# Antibody Fv designs against an anaerobic benzoate catabolism transcriptional regulator

Target, the anaerobic benzoate catabolism transcriptional regulator from Bacillota: MQNDKVGSIIRKARLAHNMTQKQLADKMDISDKAISKWECGAGKPDICLILELSNVLGIDVRELLKVYEKS

Starting Fv, numbered sequentially along each chain: VH: EVQLLESGGGLVQPGGSLRLSCAASGFISSFGYMNWVRQAPGKGLEWVSSIFIRSGSTYYADSVKGRFTISRDNSKNTLYLQMNSLRAEDTAVYYCAGEDKSLSMDVWGQGTTVTVSS VL: DIQMTQSPSSLSASVGDRVTITCRSSQRVFFFLNWYQQKPGKAPKLLIFVASTLQSGVPSRFRGSGSETDFTLTISGLQPEDSATYYCQQSIAYPLTFGGGTKVEIK

The predicted pose of the binder on its target:
Amino acid sequence: MQNDKVGSIIRKARLAHNMTQKQLADKMDISDKAISKWECGAGKPDICLILELSNVLGIDVRELLKVYEKS
Amino acid sequence: EVQLLESGGGLVQPGGSLRLSCAASGFISSFGYMNWVRQAPGKGLEWVSSIFIRSGSTYYADSVKGRFTISRDNSKNTLYLQMNSLRAEDTAVYYCAGEDKSLSMDVWGQGTTVTVSS
Amino acid sequence: DIQMTQSPSSLSASVGDRVTITCRSSQRVFFFLNWYQQKPGKAPKLLIFVASTLQSGVPSRFRGSGSETDFTLTISGLQPEDSATYYCQQSIAYPLTFGGGTKVEIK
């Protein structure tokens, strides 16, 4: 639900940079399994990773932060 | 080290317009966001507008939506605030501020004063 | 919108005192809370970001703490140059919002 919105934002931004999930994972020093889970809505990034993720992908970080709203 | 310098403030009648400029000594692309923040005489800080530098997406306080337009020119390293339909309550010192990756306004200009008076 | 409530609105303290300023948000902001110092006639200056991290060049007598909705700025060993107004600010959501400010005066 909210994870689907975050997953869509991540996927769209990653593809706009012509990156594979592994390339993004390598830039963030994490598993590409984690990227895959986020993009398909099976999980969400730890809030501590949000700033780095937004920086690597050039996303407005506040759009990602909406997934943590109310929770 | 990036430094910011605002200009364009002055005295204007209600209904008038002004354009504020914020010149940067370095690349504004080194910021994630640029902001305008204002402070009315004797009052606190009020966020006015932001621009997300990478995409150019813009955001406004409700009090200025439809009247103010934030923009930037990356080639001139300059941020702008076009202020139309000015009102007495827009009287303030206007600061530009650069926002880093930690979502904090770590670089501020000295401010430029806008006075809206009959 | 996220309202930021600072207390007290003003205080008077002696050099060397421990001063505590609180900031409460109306919604959860996690650690996306900044503190600024503003001296009369000057632009604000960032003191603390992400709730507890000191900005470069800020004296270690300043300390930020808290998370979620309740935050504190502490000045241990107040100095004359700390006479200023302090603002908290949430950075998680638009519209960005500041607390009402706390004016700190030296007795």

All structures and binding changes here are computed predictions, not experimental observations.

## Loops of both chains

The first variant combines heavy-chain Y33→M and S102→D with light-chain F30→V and I92→R. Y33 hydrogen-bonds to target D60 and the V61 backbone, while S102 grazes target L51. F30 lies against target I47 and Y68, and I92 against L65. The result is a large predicted loss, so the starting design remains the running best. No reliable pose emerges, and no single replacement can be blamed.

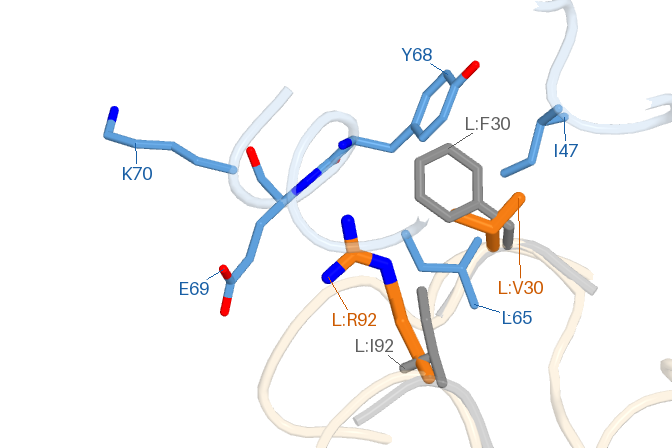
Light-chain I92→R and F30→V, laid onto the earlier pose near target I47, L65 and Y68, with old side chains gray, new ones orange and target residues blue. In every panel, a dashed line is a polar contact in that particular model; the text goes by what most predictions agree on, which may be fewer bonds.

Next come heavy-chain R54→L and L103→F. R54 hydrogen-bonds to the target's N55 backbone and touches G58, and L103 rests on target L51 and V61. The pair ranks worse and is dropped. Its pose is uncertain, leaving a lost hydrogen bond and a crowded ring as possible explanations.

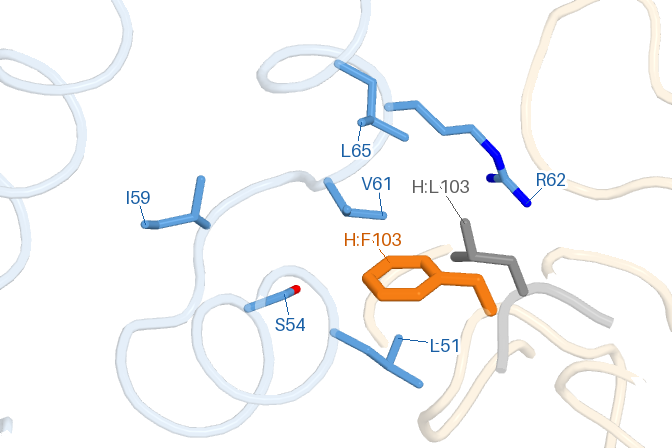
Heavy-chain L103→F among target L51, V61, R62 and L65.

## The light chain at target R62 and I47

Light-chain Y94→E replaces a CDR-L3 tyrosine that hydrogen-bonds to target R62 and lies along it. This variant comes out ahead in the prediction and becomes the running best. E94 still touches R62, and heavy-chain Y33 gains contact with that arginine, including a backbone hydrogen bond, though contacts with target G58 and Y68 are lost elsewhere. An acid beside an arginine is plausibly favorable, even though this pose shows no salt bridge between them.

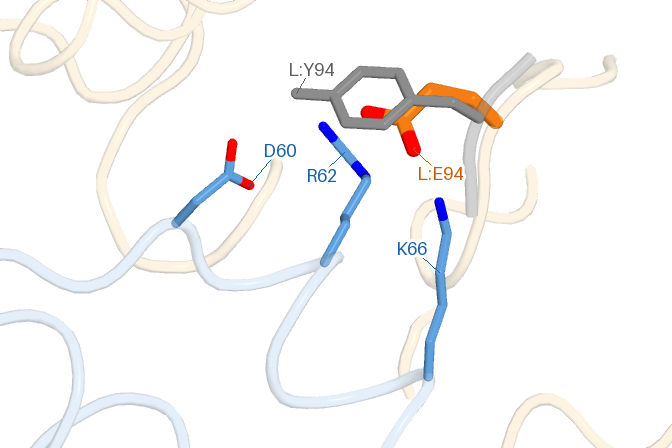
Light-chain Y94→E with target D60, R62 and K66.

Light-chain L96, which also leans on target R62, is the site of L96→E. The variant ranks worse and is set aside. E96 does form a salt bridge with R62, so the new contacts do not explain the result. Burying another acid near light-chain E94 and heavy-chain E99 may cost more than the bridge returns.

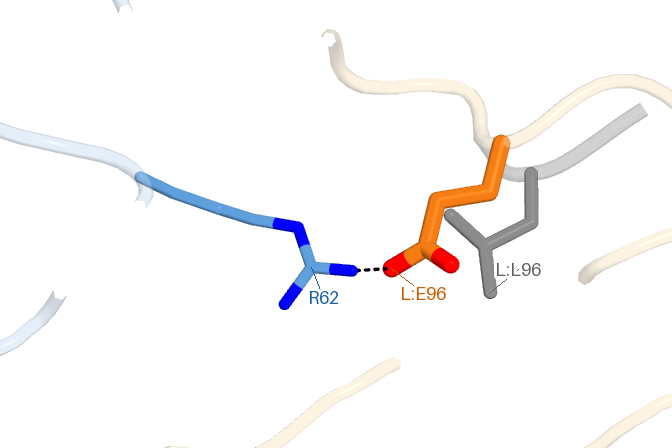
Light-chain L96→E beside target R62.

Light-chain F32→W enlarges a CDR-L1 ring that sits against target I47, L51 and L65. It falls far behind the running best in the prediction. The complex cannot be placed with confidence; perhaps this hydrophobic patch has room for a phenyl ring but not an indole.

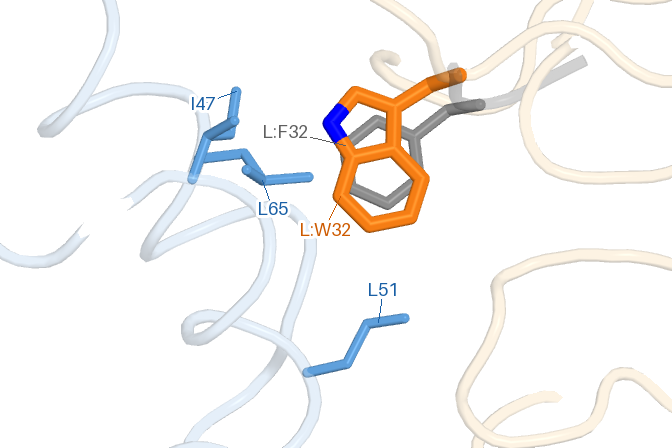
Light-chain F32→W against target I47, L51 and L65.

## CDR-H3 at target L51, N55 and V61

Heavy-chain L103→T shortens the side chain that spans target L51 and V61. This brings a predicted loss and is not kept. T103 reaches only V61, and although new hydrogen bonds appear elsewhere, the one from the light-chain S91 backbone to target R62 disappears. A small polar residue probably covers this greasy surface less well.

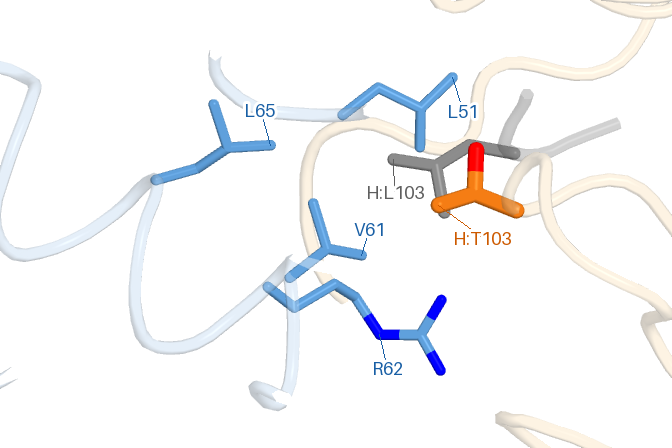
Heavy-chain L103→T near target L51, V61, R62 and L65.

With heavy-chain K101→R, the lysine touching target N55 becomes another long cation. The ranking is essentially unchanged, and the running best keeps lysine. R101 makes the same contact, suggesting that the guanidinium finds nothing extra to pair with.

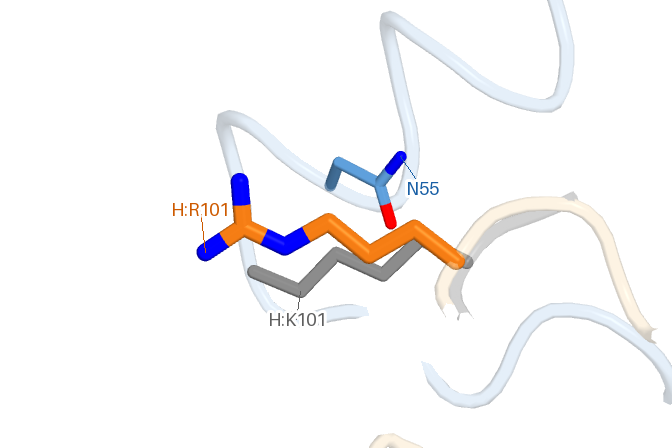
Heavy-chain K101→R next to target N55.

## The target's D60 to E63 stretch

In the running best, heavy-chain Y33 of CDR-H1 hydrogen-bonds to target D60 and the backbones of V61 and R62. Y33→L ranks far worse and is discarded. No dependable pose is found, but leucine has neither the hydroxyl nor the flat ring, and either could matter.

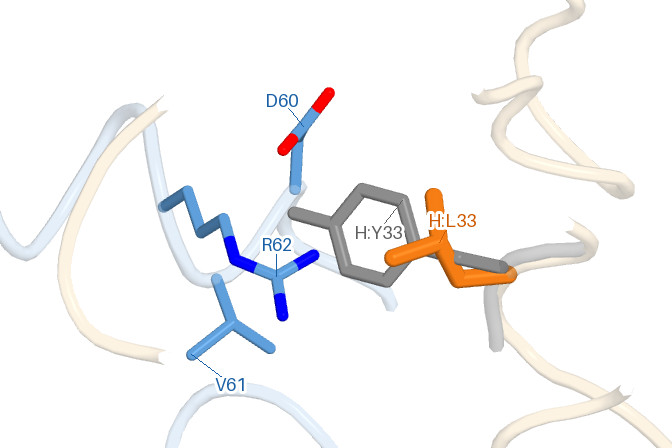
Heavy-chain Y33→L, laid onto the earlier pose, with target D60, V61 and R62.

Light-chain S91→E alters a residue that hydrogen-bonds to target R62 through its backbone. The predicted loss is large, and serine stays. With no trustworthy pose, one can only infer that a longer, charged side chain fits poorly here, even with an arginine close by.

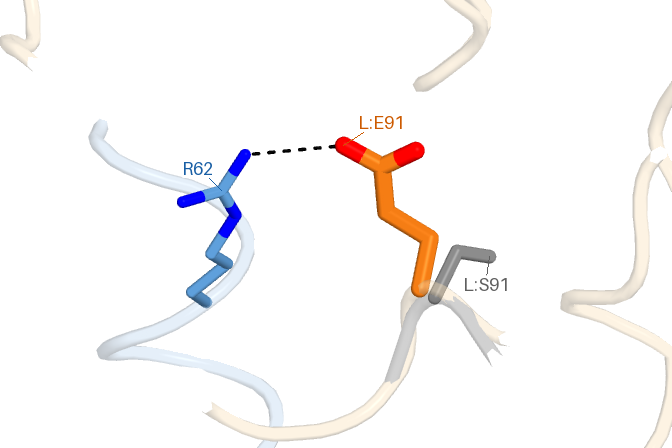
Light-chain S91→E beside target R62.

Heavy-chain Y33→V puts a short, branched side chain in place of the tyrosine bonded to target D60, V61 and R62. It comes out behind in the prediction and is not carried forward. V33 only brushes R62, while heavy-chain F52 loses target I59 and picks up R62 and E63. As with leucine, the missing hydrogen bonds are a likely cause, and here the binder appears to shift without them.

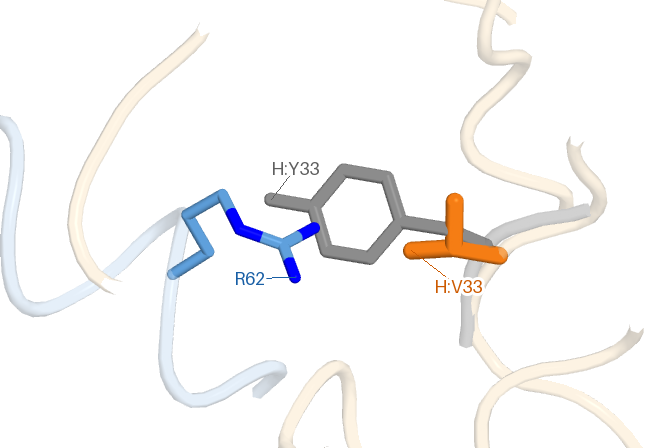
Heavy-chain Y33→V near target R62, with the old binder laid onto the new pose.

Heavy-chain Y59, in CDR-H2, hydrogen-bonds to target D60 and E63. The Y59→W variant ranks worse, so tyrosine remains. W59 hardly reaches either acid, and light-chain E94 loses its contact with target R62. The indole presumably cannot put a donor where the tyrosine hydroxyl sits.

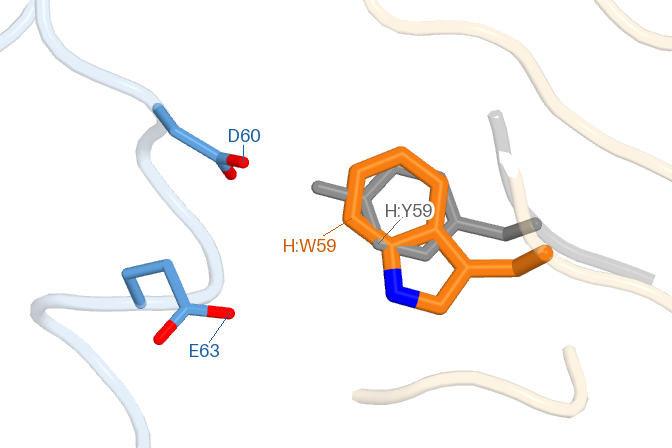
Heavy-chain Y59→W with target D60 and E63.

## CDR-H3 and the light-chain loops

Heavy-chain K101→Y is paired with light-chain F30→I. The lysine touches only target N55, and the phenylalanine now lies against target I47 and E69. Together they give a predicted gain, and both enter the running best. Y101 spreads across target S54, N55 and V61, while I30 keeps the same partners as F30. Light-chain R28 gains a salt bridge to target E69, and heavy-chain L103 loses L51. The tyrosine's broader coverage may help, but neither replacement is tested alone.

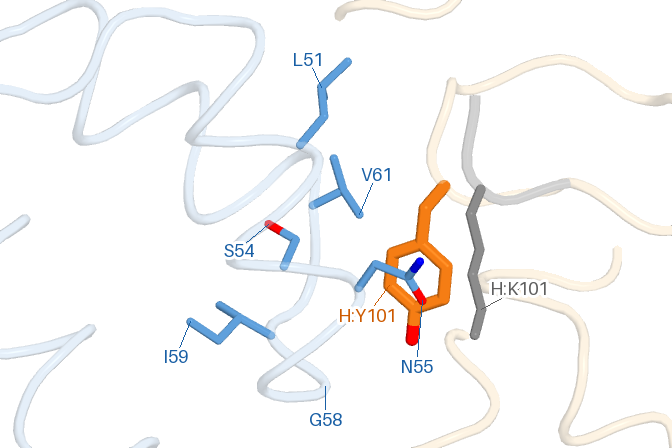
Heavy-chain K101→Y among target L51, S54, N55 and V61.

Another variant joins heavy-chain Y101→M and L103→I to light-chain F31→L and I92→N. Y101 covers target S54, N55 and V61, L103 meets V61 and R62, F31 touches I47, and I92 skims R62. The combination ranks far worse and is abandoned. Its pose is unresolved; removing two aromatic rings could be costly, but the effects cannot be separated.

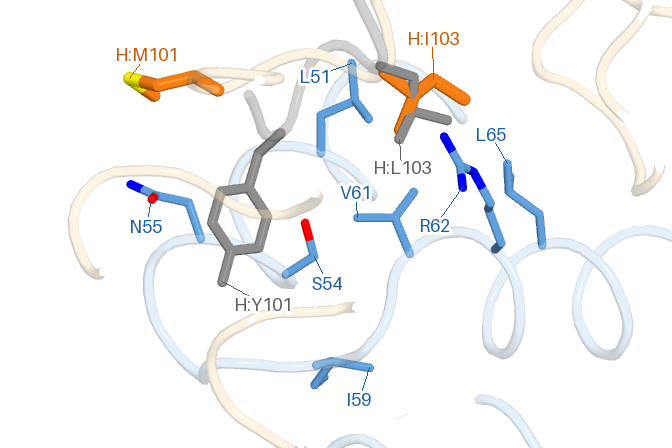
Heavy-chain Y101→M and L103→I near target S54, N55, V61 and R62.

Light-chain L96→F sets a ring where leucine lies against target R62. The variant lands far behind in the prediction, and leucine is retained. F96 still touches R62, but light-chain E94 loses the salt bridge it has by now formed with that arginine. The ring may disturb that pairing. Since glutamate also ranks worse here, a moderately sized nonpolar residue seems to suit the position.

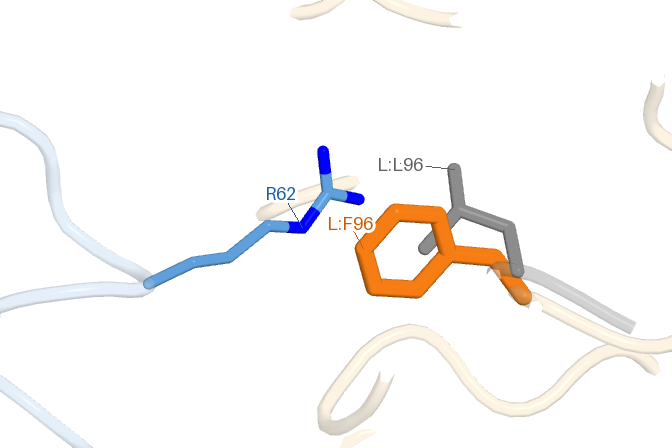
Light-chain L96→F beside target R62.

## CDR-H2 and CDR-L1

Heavy-chain S55→T adds a methyl group to a CDR-H2 residue with no steady target contact. It ranks about level with the running best and is not adopted. T55 makes no lasting contact either, which fits the neutral result.

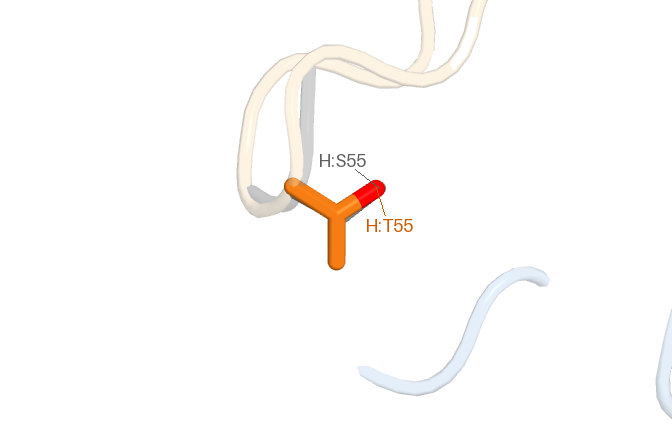
Heavy-chain S55→T, with no target residue close enough to draw.

Heavy-chain I53→L, R54→P and S55→T are combined with light-chain I30→R. I53 and S55 have no steady target partners, R54 hydrogen-bonds to target H17 and touches G58, and I30 rests against target I47 and E69. This variant ranks better, and all four replacements join the running best. R30 keeps both contacts and adds a salt bridge to E69. P54 stays against G58 without the H17 bond, T55 grazes G58, and L53 remains out of contact. The new charge pair or a stiffer CDR-H2 could contribute, but neither is isolated.

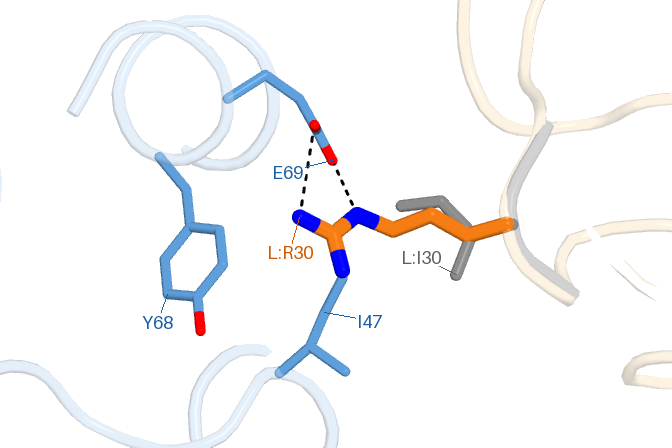
Light-chain I30→R with target I47, Y68 and E69.

## The whole interface

The best design overall: VH: EVQLLESGGGLVQPGGSLRLSCAASGFISSFGYMNWVRQAPGKGLEWVSSIFLPTGSTYYADSVKGRFTISRDNSKNTLYLQMNSLRAEDTAVYYCAGEDYSLSMDVWGQGTTVTVSS VL: DIQMTQSPSSLSASVGDRVTITCRSSQRVRFFLNWYQQKPGKAPKLLIFVASTLQSGVPSRFRGSGSETDFTLTISGLQPEDSATYYCQQSIAEPLTFGGGTKVEIK

Relative to the start, it carries heavy-chain I53→L, R54→P, S55→T and K101→Y, with light-chain F30→R and Y94→E. It ranks far better than the starting design, and its predicted interface is moderately confident.

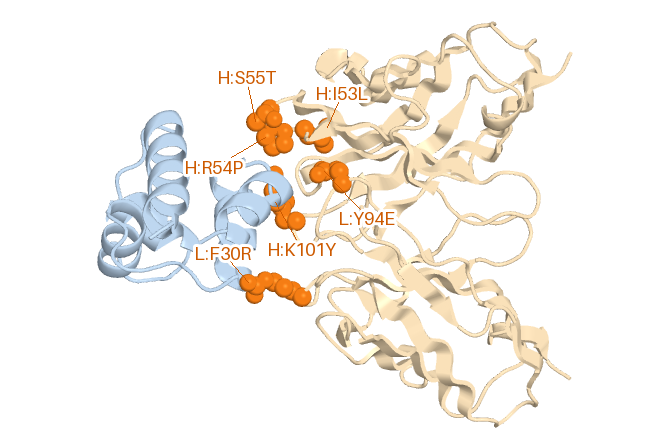
The final complex, with the target pale blue, the binder pale orange and side chains that differ from the start as orange spheres.

The predictions favor a binder centered on target D60 to E63. Tyrosines at heavy-chain 33 and 59 supply the hydrogen bonds there. Target R62 pairs with acids at heavy-chain 99 and light-chain 94, flanked by a small serine at light-chain 91 and leucine at 96.

On the target's hydrophobic surface, they favor phenylalanine at light-chain 32 against I47, L51 and L65, and leucine at heavy-chain 103 against V61. Tyrosine at heavy-chain 101 over target N55, proline at heavy-chain 54 beside G58 and arginine at light-chain 30 facing E69 belong to the best design, though each is supported only in combination.

The predictions argue against giving up either hydrogen-bonding tyrosine, shrinking heavy-chain 103 to threonine, adding acids at light-chain 91 or 96, and putting bulkier rings at light-chain 32 or 96.